The binder covered a patch of helix, strand and adjoining loops on a bacterial nucleoside phosphorylase domain-containing protein, where nonpolar side chains lay among charged ones. All structures were modeled, so every effect on binding is a prediction rather than a measurement.

Target sequence: MNNPLLVCALEDEFSLKGSNYDLLYTGVGKVNAAIHLTEYLFKKGRPEYIINYGTAGSKKVNVFSLVDCTKFIQRDMDVSELGFERYETPFEGELSKKIDFSTFEKNPLNDLLTCATGDSFLASDSSHAGDVVDMESYALAKVCLKFDIPFIAFKYISDSADKDASIDWKANLRKGQKLFKKSVLDSLELF

Starting minibinder, 63 residues: SLDVANMTLEQIVEAFGGDETDFMLYYSEHPELAGAMTEADYVELFRLFDEAEAAREAAEAQQ

Predicted starting complex, target first:
């Protein structure tokens, strides 16, 4: 039907040009991700599936690694003082805490990790329940859940928050792009 | 199978044919390797991969 959609926050994260996918840049954070993806879906129709690519932080996953995330939580949702659990979005029913797309059929990496999304950059607080942290994926996952579109995120673990980084930031982003192309886009015959 | 922990950085570059992305694919699939290299090792390794690419490009330009 429609080409798969690749969603990134910024051009700096991914700019390689392939022939078998469409590309959307949403901007940074949950609000931008949700608004721009929803607008795209109303204007352009429903892609066969949606893939997110971007950088992420982790204490568990080694820097320079590429992993997939199929489970999504909001690390900055905390209404526990009113009797809700941490990460629980009130009044959402069974899907109030974690969105799970682990049955995504075309997953070439099969790590099946949890991404913890929040609107703070590379939060140093590692007490969240996720394996990696980012700023967009939960919002994208929630839109996909609402529209019944298969979704998966691929995250390149960078040391972009390290102000003493020995490797140039832009060179590191290019390494991630090439790895994602080879590991995922080529495997899915999308490039 | 490769024994990256017992290889020099130059041997690693040669084993992957000077292809940085192939190394990173292997590295991503082998999380045990993170403890085998320091940050200085990564900086030098990526420099050696850049050198290998430059040499390959120069050789192609002479044909």
């Amino acid at each position: 039907m429609n080409n798969p959609l690749l969603v990134c926050a910024l051009e700096d994260e991914f700019s390689l040009k392939g022939s078998n996918y469409d590309l959307l840049y949403t901007g940074v954070g949950k609000v931008n991700a949700a608004i721009h993806l929803t607008e795209y879906l109303f204007k352009k129709g429903r892609p066969e599936y949606i893939i997110n690519y971007g950088t992420a932080g982790s204490k568990k996953v080694n820097v320079f690694s590429l992993v997939d995330c199929t489970k999504f939580i909001q690390r900055d949702m905390d209404v526990s003082e009113l009797g809700f659990e941490r990460y629980e979005t009130p009044f959402e029913g069974e899907l109030s805490k974690k969105i799970d797309f682990s049955t995504f059929e075309k997953n070439p990496l099969n790590d099946l990790l949890t991404c913890a999304t929040g609107d703070s950059f590379l939060a140093s607080d590692s007490s969240h329940a996720g394996d990696v942290v980012d700023m967009e994926s939960y919002a994208l996952a929630k839109v996909c859940l609402k529209f019944d579109i298969p979704f998966i995120a691929f995250k390149y673990i960078s040391d972009s928050a390290d102000k003493d980084a020995s490797i140039d930031w832009k060179a590191n982003l290019r390494k991630g792009q090439k790895l994602f192309k080879k590991s995922v886009l080529d495997s899915l015959e999308l490039f | 199978s490769l024994d990256v922990a017992n290889m020099t950085l130059e041997q690693i570059v040669e084993a992957f044919g000077g292809d940085e992305t192939d190394f990173m694919l292997y590295y991503s699939e082998h999380p045990e390797l993170a403890g085998a290299m320091t940050e200085a090792d990564y900086v030098e390794l990526f420099r050696l991969f850049d050198e290998a690419e430059a040499a390959r490009e120069a050789a192609e330009a002479q044909q």

Each trial made one or two swaps in the running best, which at first was the starting binder.

Trial 1 looked at D22->E. The predicted call was no real change in binding. The aspartate, on the binder's second helix, had formed a salt bridge with target K182. The longer glutamate kept that bridge and also lay against the lysine, so either acid seemed to serve. D22 stayed.

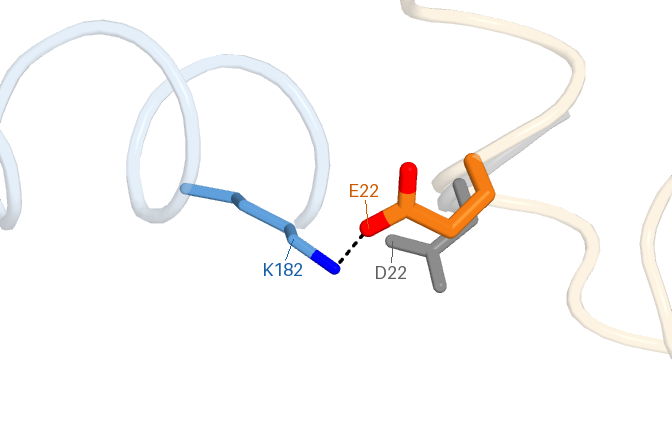
D22->E beside target K182, with the old side chain gray, the new one orange and the target's residues blue. Each close-up shows one of several predicted models, with close polar atoms joined by dashes; the description keeps to bonds found in a majority of the models.

In trial 2, the binder bearing E20->D and S28->L was predicted to underperform the running best. Both swaps sat on helix 2. The shorter acid stopped resting against target K175 but paired with its charge and that of K178. Leucine touched target L66 and L179 but gave up serine's hydrogen bond to the L66 backbone, a possible cost. Neither swap was kept.

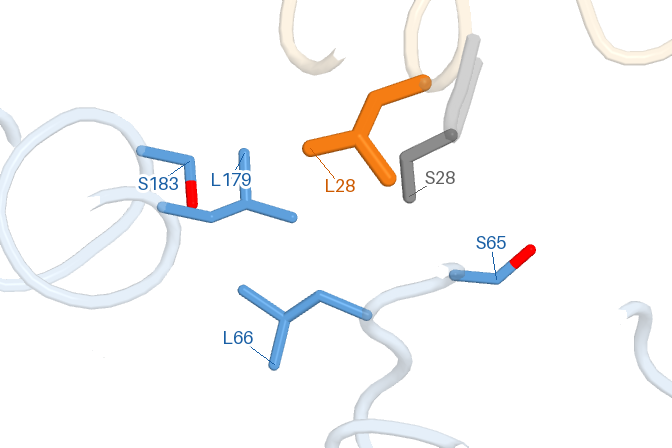
S28->L with target S65, L66, L179 and S183.

Trial 3, M24->Q against the running best: computed to be far worse. The methionine on helix 2 had nestled against target Y156, K175 and L179. With glutamine, the binder could not be placed reliably, suggesting that a polar amide suited this largely nonpolar contact poorly. The swap was dropped.

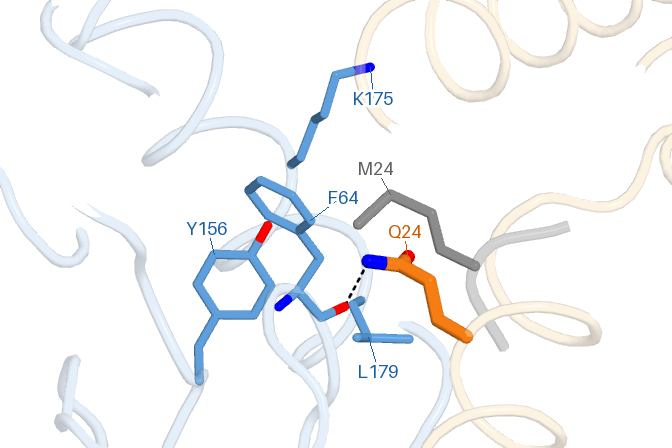
M24->Q with target F64, Y156, K175 and L179.

Trial 4 assessed the E20->K and V43->Y variant, and its modeled binding was far weaker than that of the running best. E20 had formed a salt bridge with target K175, while V43 on helix 3 touched target S166 and I167. No trustworthy complex emerged. Charge repulsion, crowding by the ring, or both might have been responsible, and the pair was discarded.

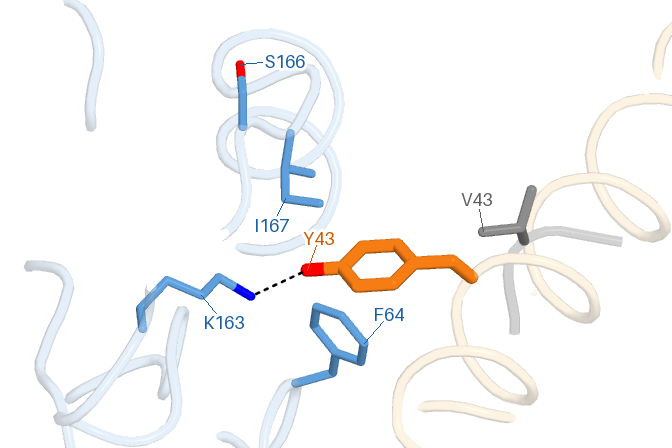
V43->Y with target F64, K163, S166 and I167.

Versus the running best, the P31->R variant of trial 5 was expected to bind about equally well. This loop position exchanged a backbone hydrogen bond to target N62 for a salt bridge with target D111. Binder A34 also lost touch with N62, and binder V43 with target S166. Gains and losses may have canceled, and P31 remained.

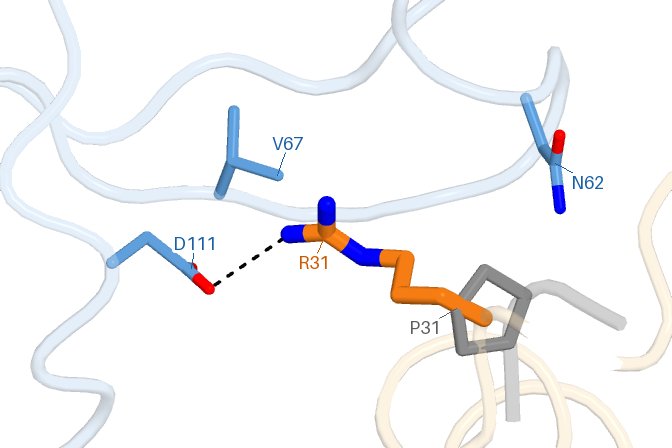
P31->R with target N62, V67 and D111.

Trial 6 introduced M24->L; the binder was now predicted to bind the target more readily. Leucine kept the contacts with target K175 and L179 but no longer reached Y156. The contacts alone did not explain the gain, though a branched, less flexible nonpolar side chain may have settled there more easily. This became the running best.

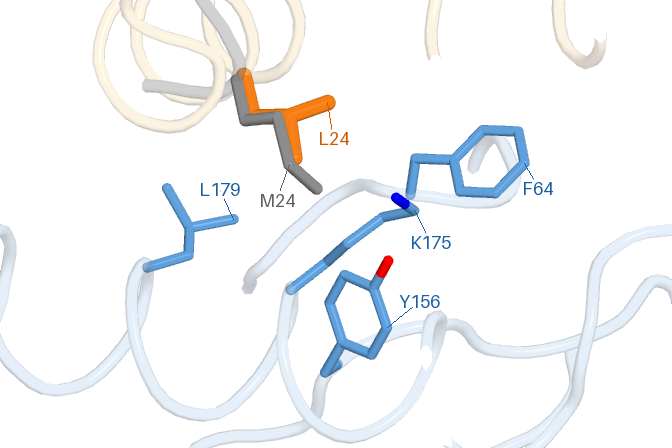
M24->L with target F64, Y156, K175 and L179.

Trial 7 looked at Y42->F with F46->I, both on helix 3. The predicted call was reduced binding. F42 still met target F64, but I46 only grazed target F64 and K175, where the ring had lain against both and I167. Binder Y27 and A34 also lost contacts. New salt bridges from binder D50, E53 and E57 to target K175 or K178 apparently could not compensate, and the pair was dropped.

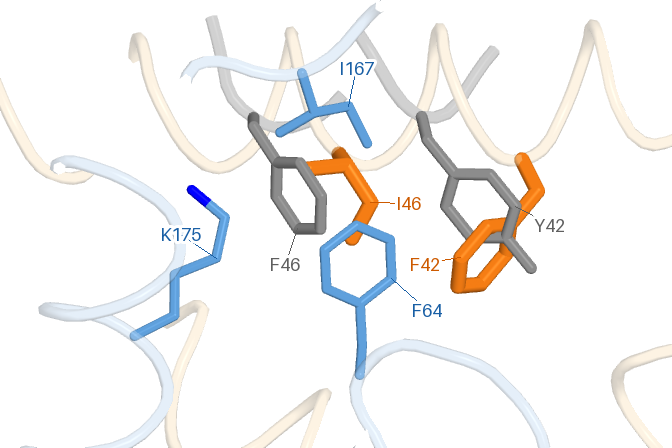
F46->I and Y42->F with target F64, I167 and K175.

In trial 8, the binder bearing T21->Y and P31->N fell far short of the running best in the predictions. T21 on helix 2 had sat against target L179 and K182, and the P31 backbone had bonded to target N62. The variant had no dependable placement, leaving no new contacts to read. Tyrosine may have been too bulky, but it was not tested alone. Both swaps were set aside.

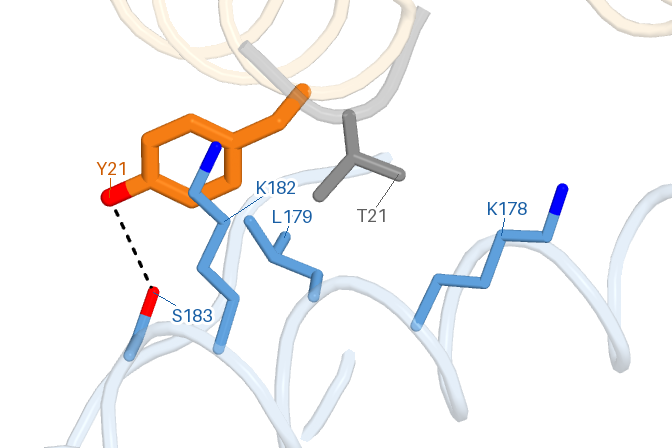
T21->Y with target K178, L179, K182 and S183.

Trial 9, T21->Q plus F46->M against the running best: predicted to be far worse. Flexible chains replaced the compact threonine beside target L179 and K182 and the ring against target F64, I167 and K175. How this variant would sit was uncertain. Either swap could have spoiled the fit, and neither was kept.

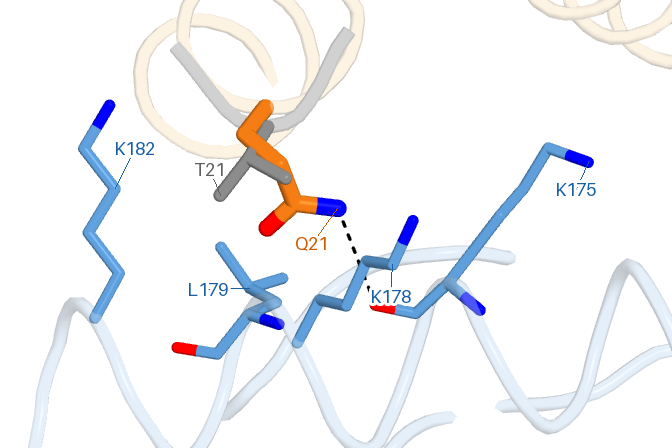
T21->Q with target K175, K178, L179 and K182.

Trial 10 assessed L24->N with A34->N, and computed binding was weaker than that of the running best. N24 left target K175, stayed against L179 and hydrogen-bonded to the target's L66 backbone. In the binder's loop, N34 kept touching target N62 and bonded to the backbone of target V63. The binder shifted, with E20 gaining a salt bridge to target K182 and D22 losing its own. The added hydrogen bonds may not have repaid the loss of leucine, and the running best stood.

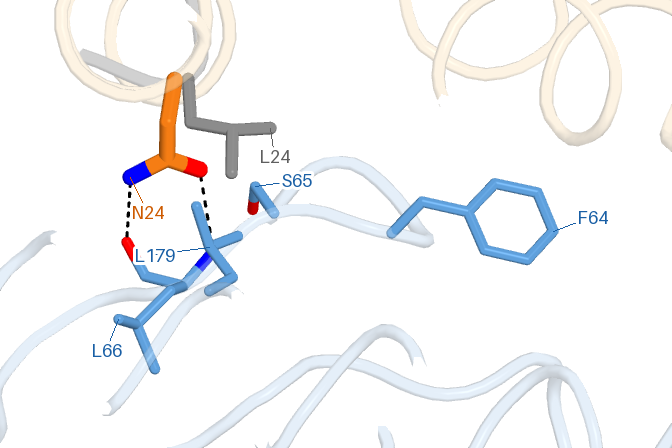
L24->N with target F64, S65, L66 and L179, the old binder laid onto the new pose.

Versus the running best, the E20->Q and V43->L variant of trial 11 was predicted to be the weaker binder. Glutamine still lay along target K175 but could not form the salt bridge. Leucine reached target S166 as well as I167, and binder E53 paired with target K178. The lost charge was one plausible cause, and extra bulk at position 43 another. The pair was dropped.

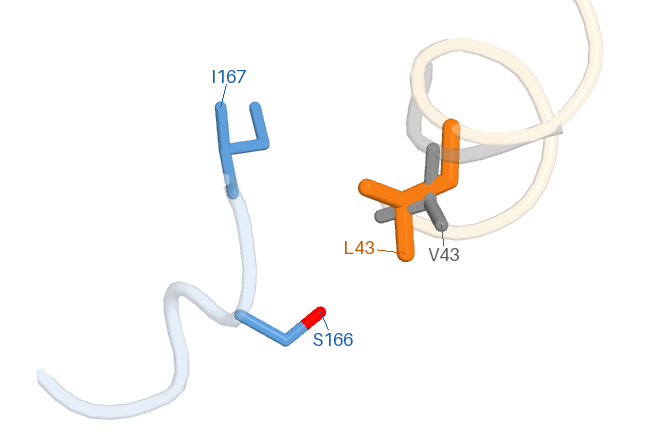
V43->L with target S166 and I167.

Trial 12 introduced F46->Y; the binder was now expected to bind far less readily. Phenylalanine had fitted among target F64, I167 and K175, and one added hydroxyl left no credible bound arrangement. The site may have lacked room or a hydrogen-bond partner for it. F46 stayed.

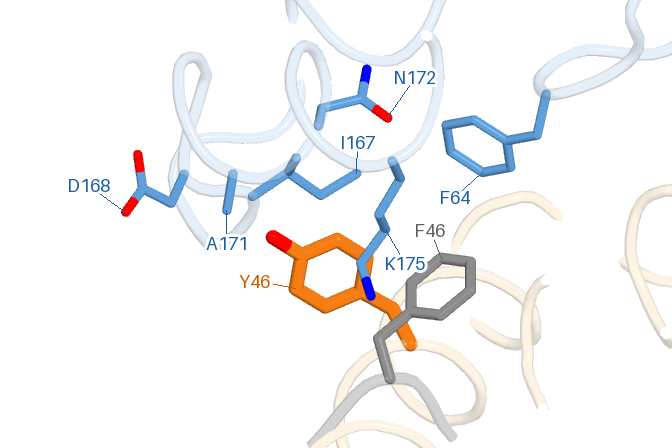
F46->Y with target F64, I167, D168, A171, N172 and K175.

Trial 13 looked at Y27->H with E29->R, both on helix 2. The predicted call was enhanced binding. Histidine kept tyrosine's contact with target F64 but not with target N62, and binder T21 lost target L179. E29 had lacked a steady partner, whereas arginine bonded to the target's L66 backbone and formed a salt bridge with D111. A long, positive side chain plausibly suited that acidic spot, though the gain belonged to the pair. Both entered the running best.

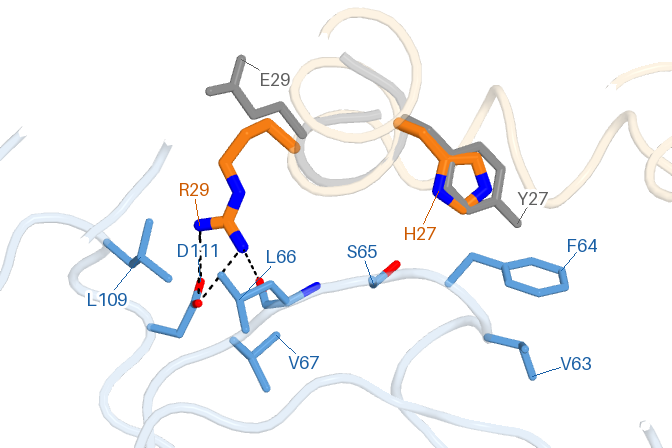
Y27->H and E29->R with target residues including F64, S65, L66, L109 and D111.

In trial 14, the binder bearing D19->S performed like the running best in the predictions. The loop aspartate had only brushed target K182, and serine made no lasting contact, so little seemed to be at stake. D19 was retained.

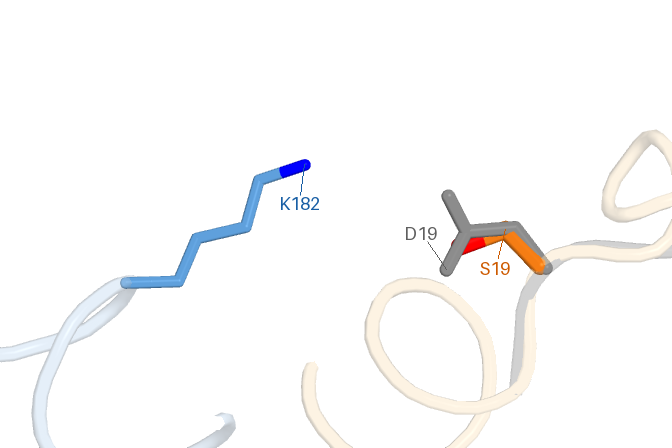
D19->S near target K182.

Trial 15, D22->P plus R29->Q against the running best: computed to be far worse. Neither new residue held on to the target. The salt bridges to target K182 and D111 disappeared, along with arginine's bond to the L66 backbone. Binder L25 and V43 also lost target S183 and I167, respectively. Removing both charged anchors probably mattered, and proline may have disturbed helix 2. Both swaps were rejected.

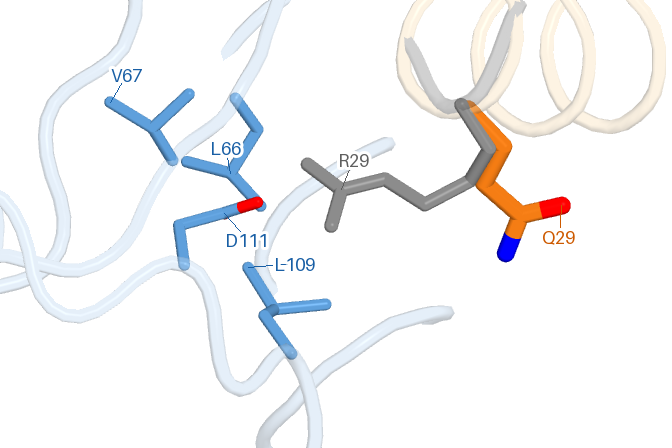
R29->Q with target L66, V67, L109 and D111.

Trial 16 assessed S28->I with V43->I, and predicted binding was far weaker than that of the running best. I28 pressed against target S65, L66 and L179 without serine's bond to the backbone, while position 43 moved from target I167 to S166. Binder R29 lost its hydrogen bond and salt bridge too. As in trial 2, bulk at position 28 may have cost polar contacts, though neither trial isolated it. The pair was dropped.

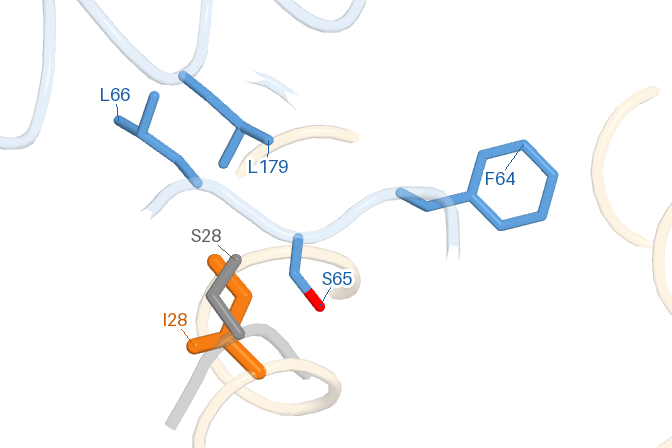
S28->I with target F64, S65, L66 and L179.

Versus the running best, the E20->Q and L24->F variant of trial 17 was modeled as the weaker binder. A hydrogen bond replaced the salt bridge to target K175, and F24 met target F64 and L179 where leucine had met K175 and L179. Both swaps thus seemed to loosen the hold on that lysine, and neither was kept.

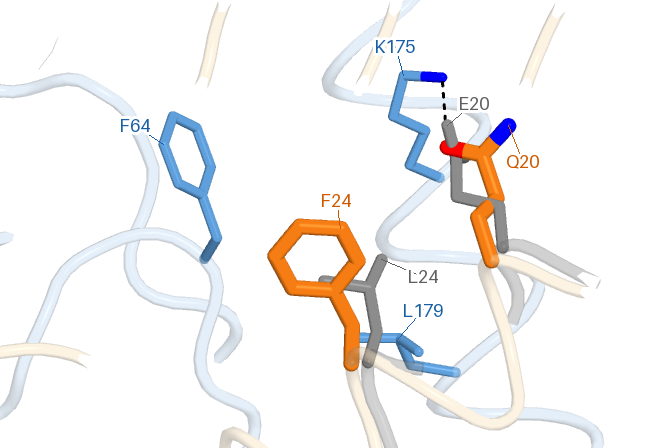
L24->F and E20->Q with target F64, K175 and L179.

Trial 18 introduced L25->A and A34->F; the binder was now predicted to bind more readily. On helix 2, alanine kept target K182 but gave up L179 and S183, while F34 only skimmed target N62, which A34 had rested against. Those contacts did not explain the gain. Elsewhere, binder H27 gained a hydrogen bond to target S65, and binder S28 and R29 settled against target L66 and L109, respectively, hinting at a better-seated helix. Both swaps were carried forward.

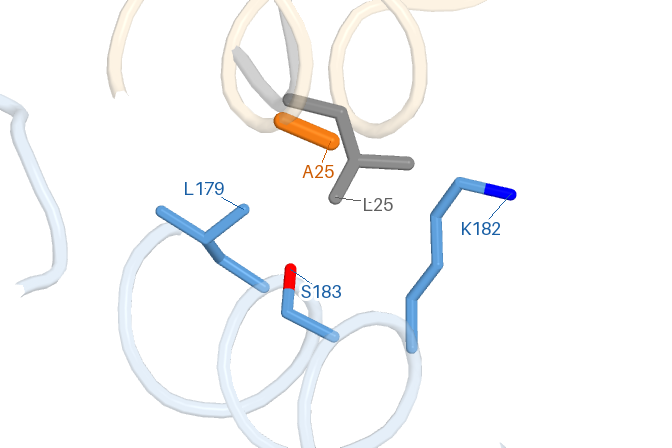
L25->A with target L179, K182 and S183.

The best design overall carried M24->L, L25->A, Y27->H, E29->R and A34->F, and its predicted binding ranked far above that of the start.

Final sequence: SLDVANMTLEQIVEAFGGDETDFLAYHSRHPELFGAMTEADYVELFRLFDEAEAAREAAEAQQ

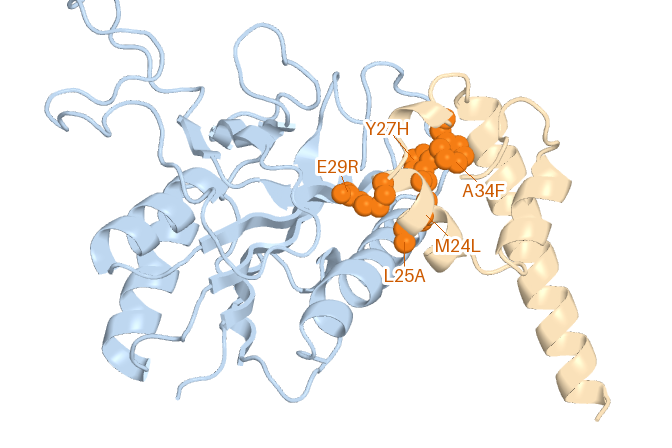
The whole final complex, with the target pale blue, the binder pale orange and side chains that differ from the start as orange spheres.

The predictions favored a closely fitted nonpolar center. At binder position 24, against target L179, leucine beat methionine, and glutamine fared far worse. At 46, among target F64, I167 and K175, every variant that replaced phenylalanine lost ground, even with tyrosine. Binder H27 and Y42 added rings against F64, and binder V43 met I167.

Around that center, the favored designs matched the target's polar groups: acids at binder 20 and 22 for target K175 and K182, a small hydrogen-bonding serine at 28 for the target's L66 backbone, and arginine at 29 for that backbone and D111. H27 with R29, and A25 with F34, were supported only as pairs. On the weaker evidence of paired swaps, the predictions also argued against removing the charges at 20, 22 or 29 and against larger side chains at 21, 24, 28 or 43.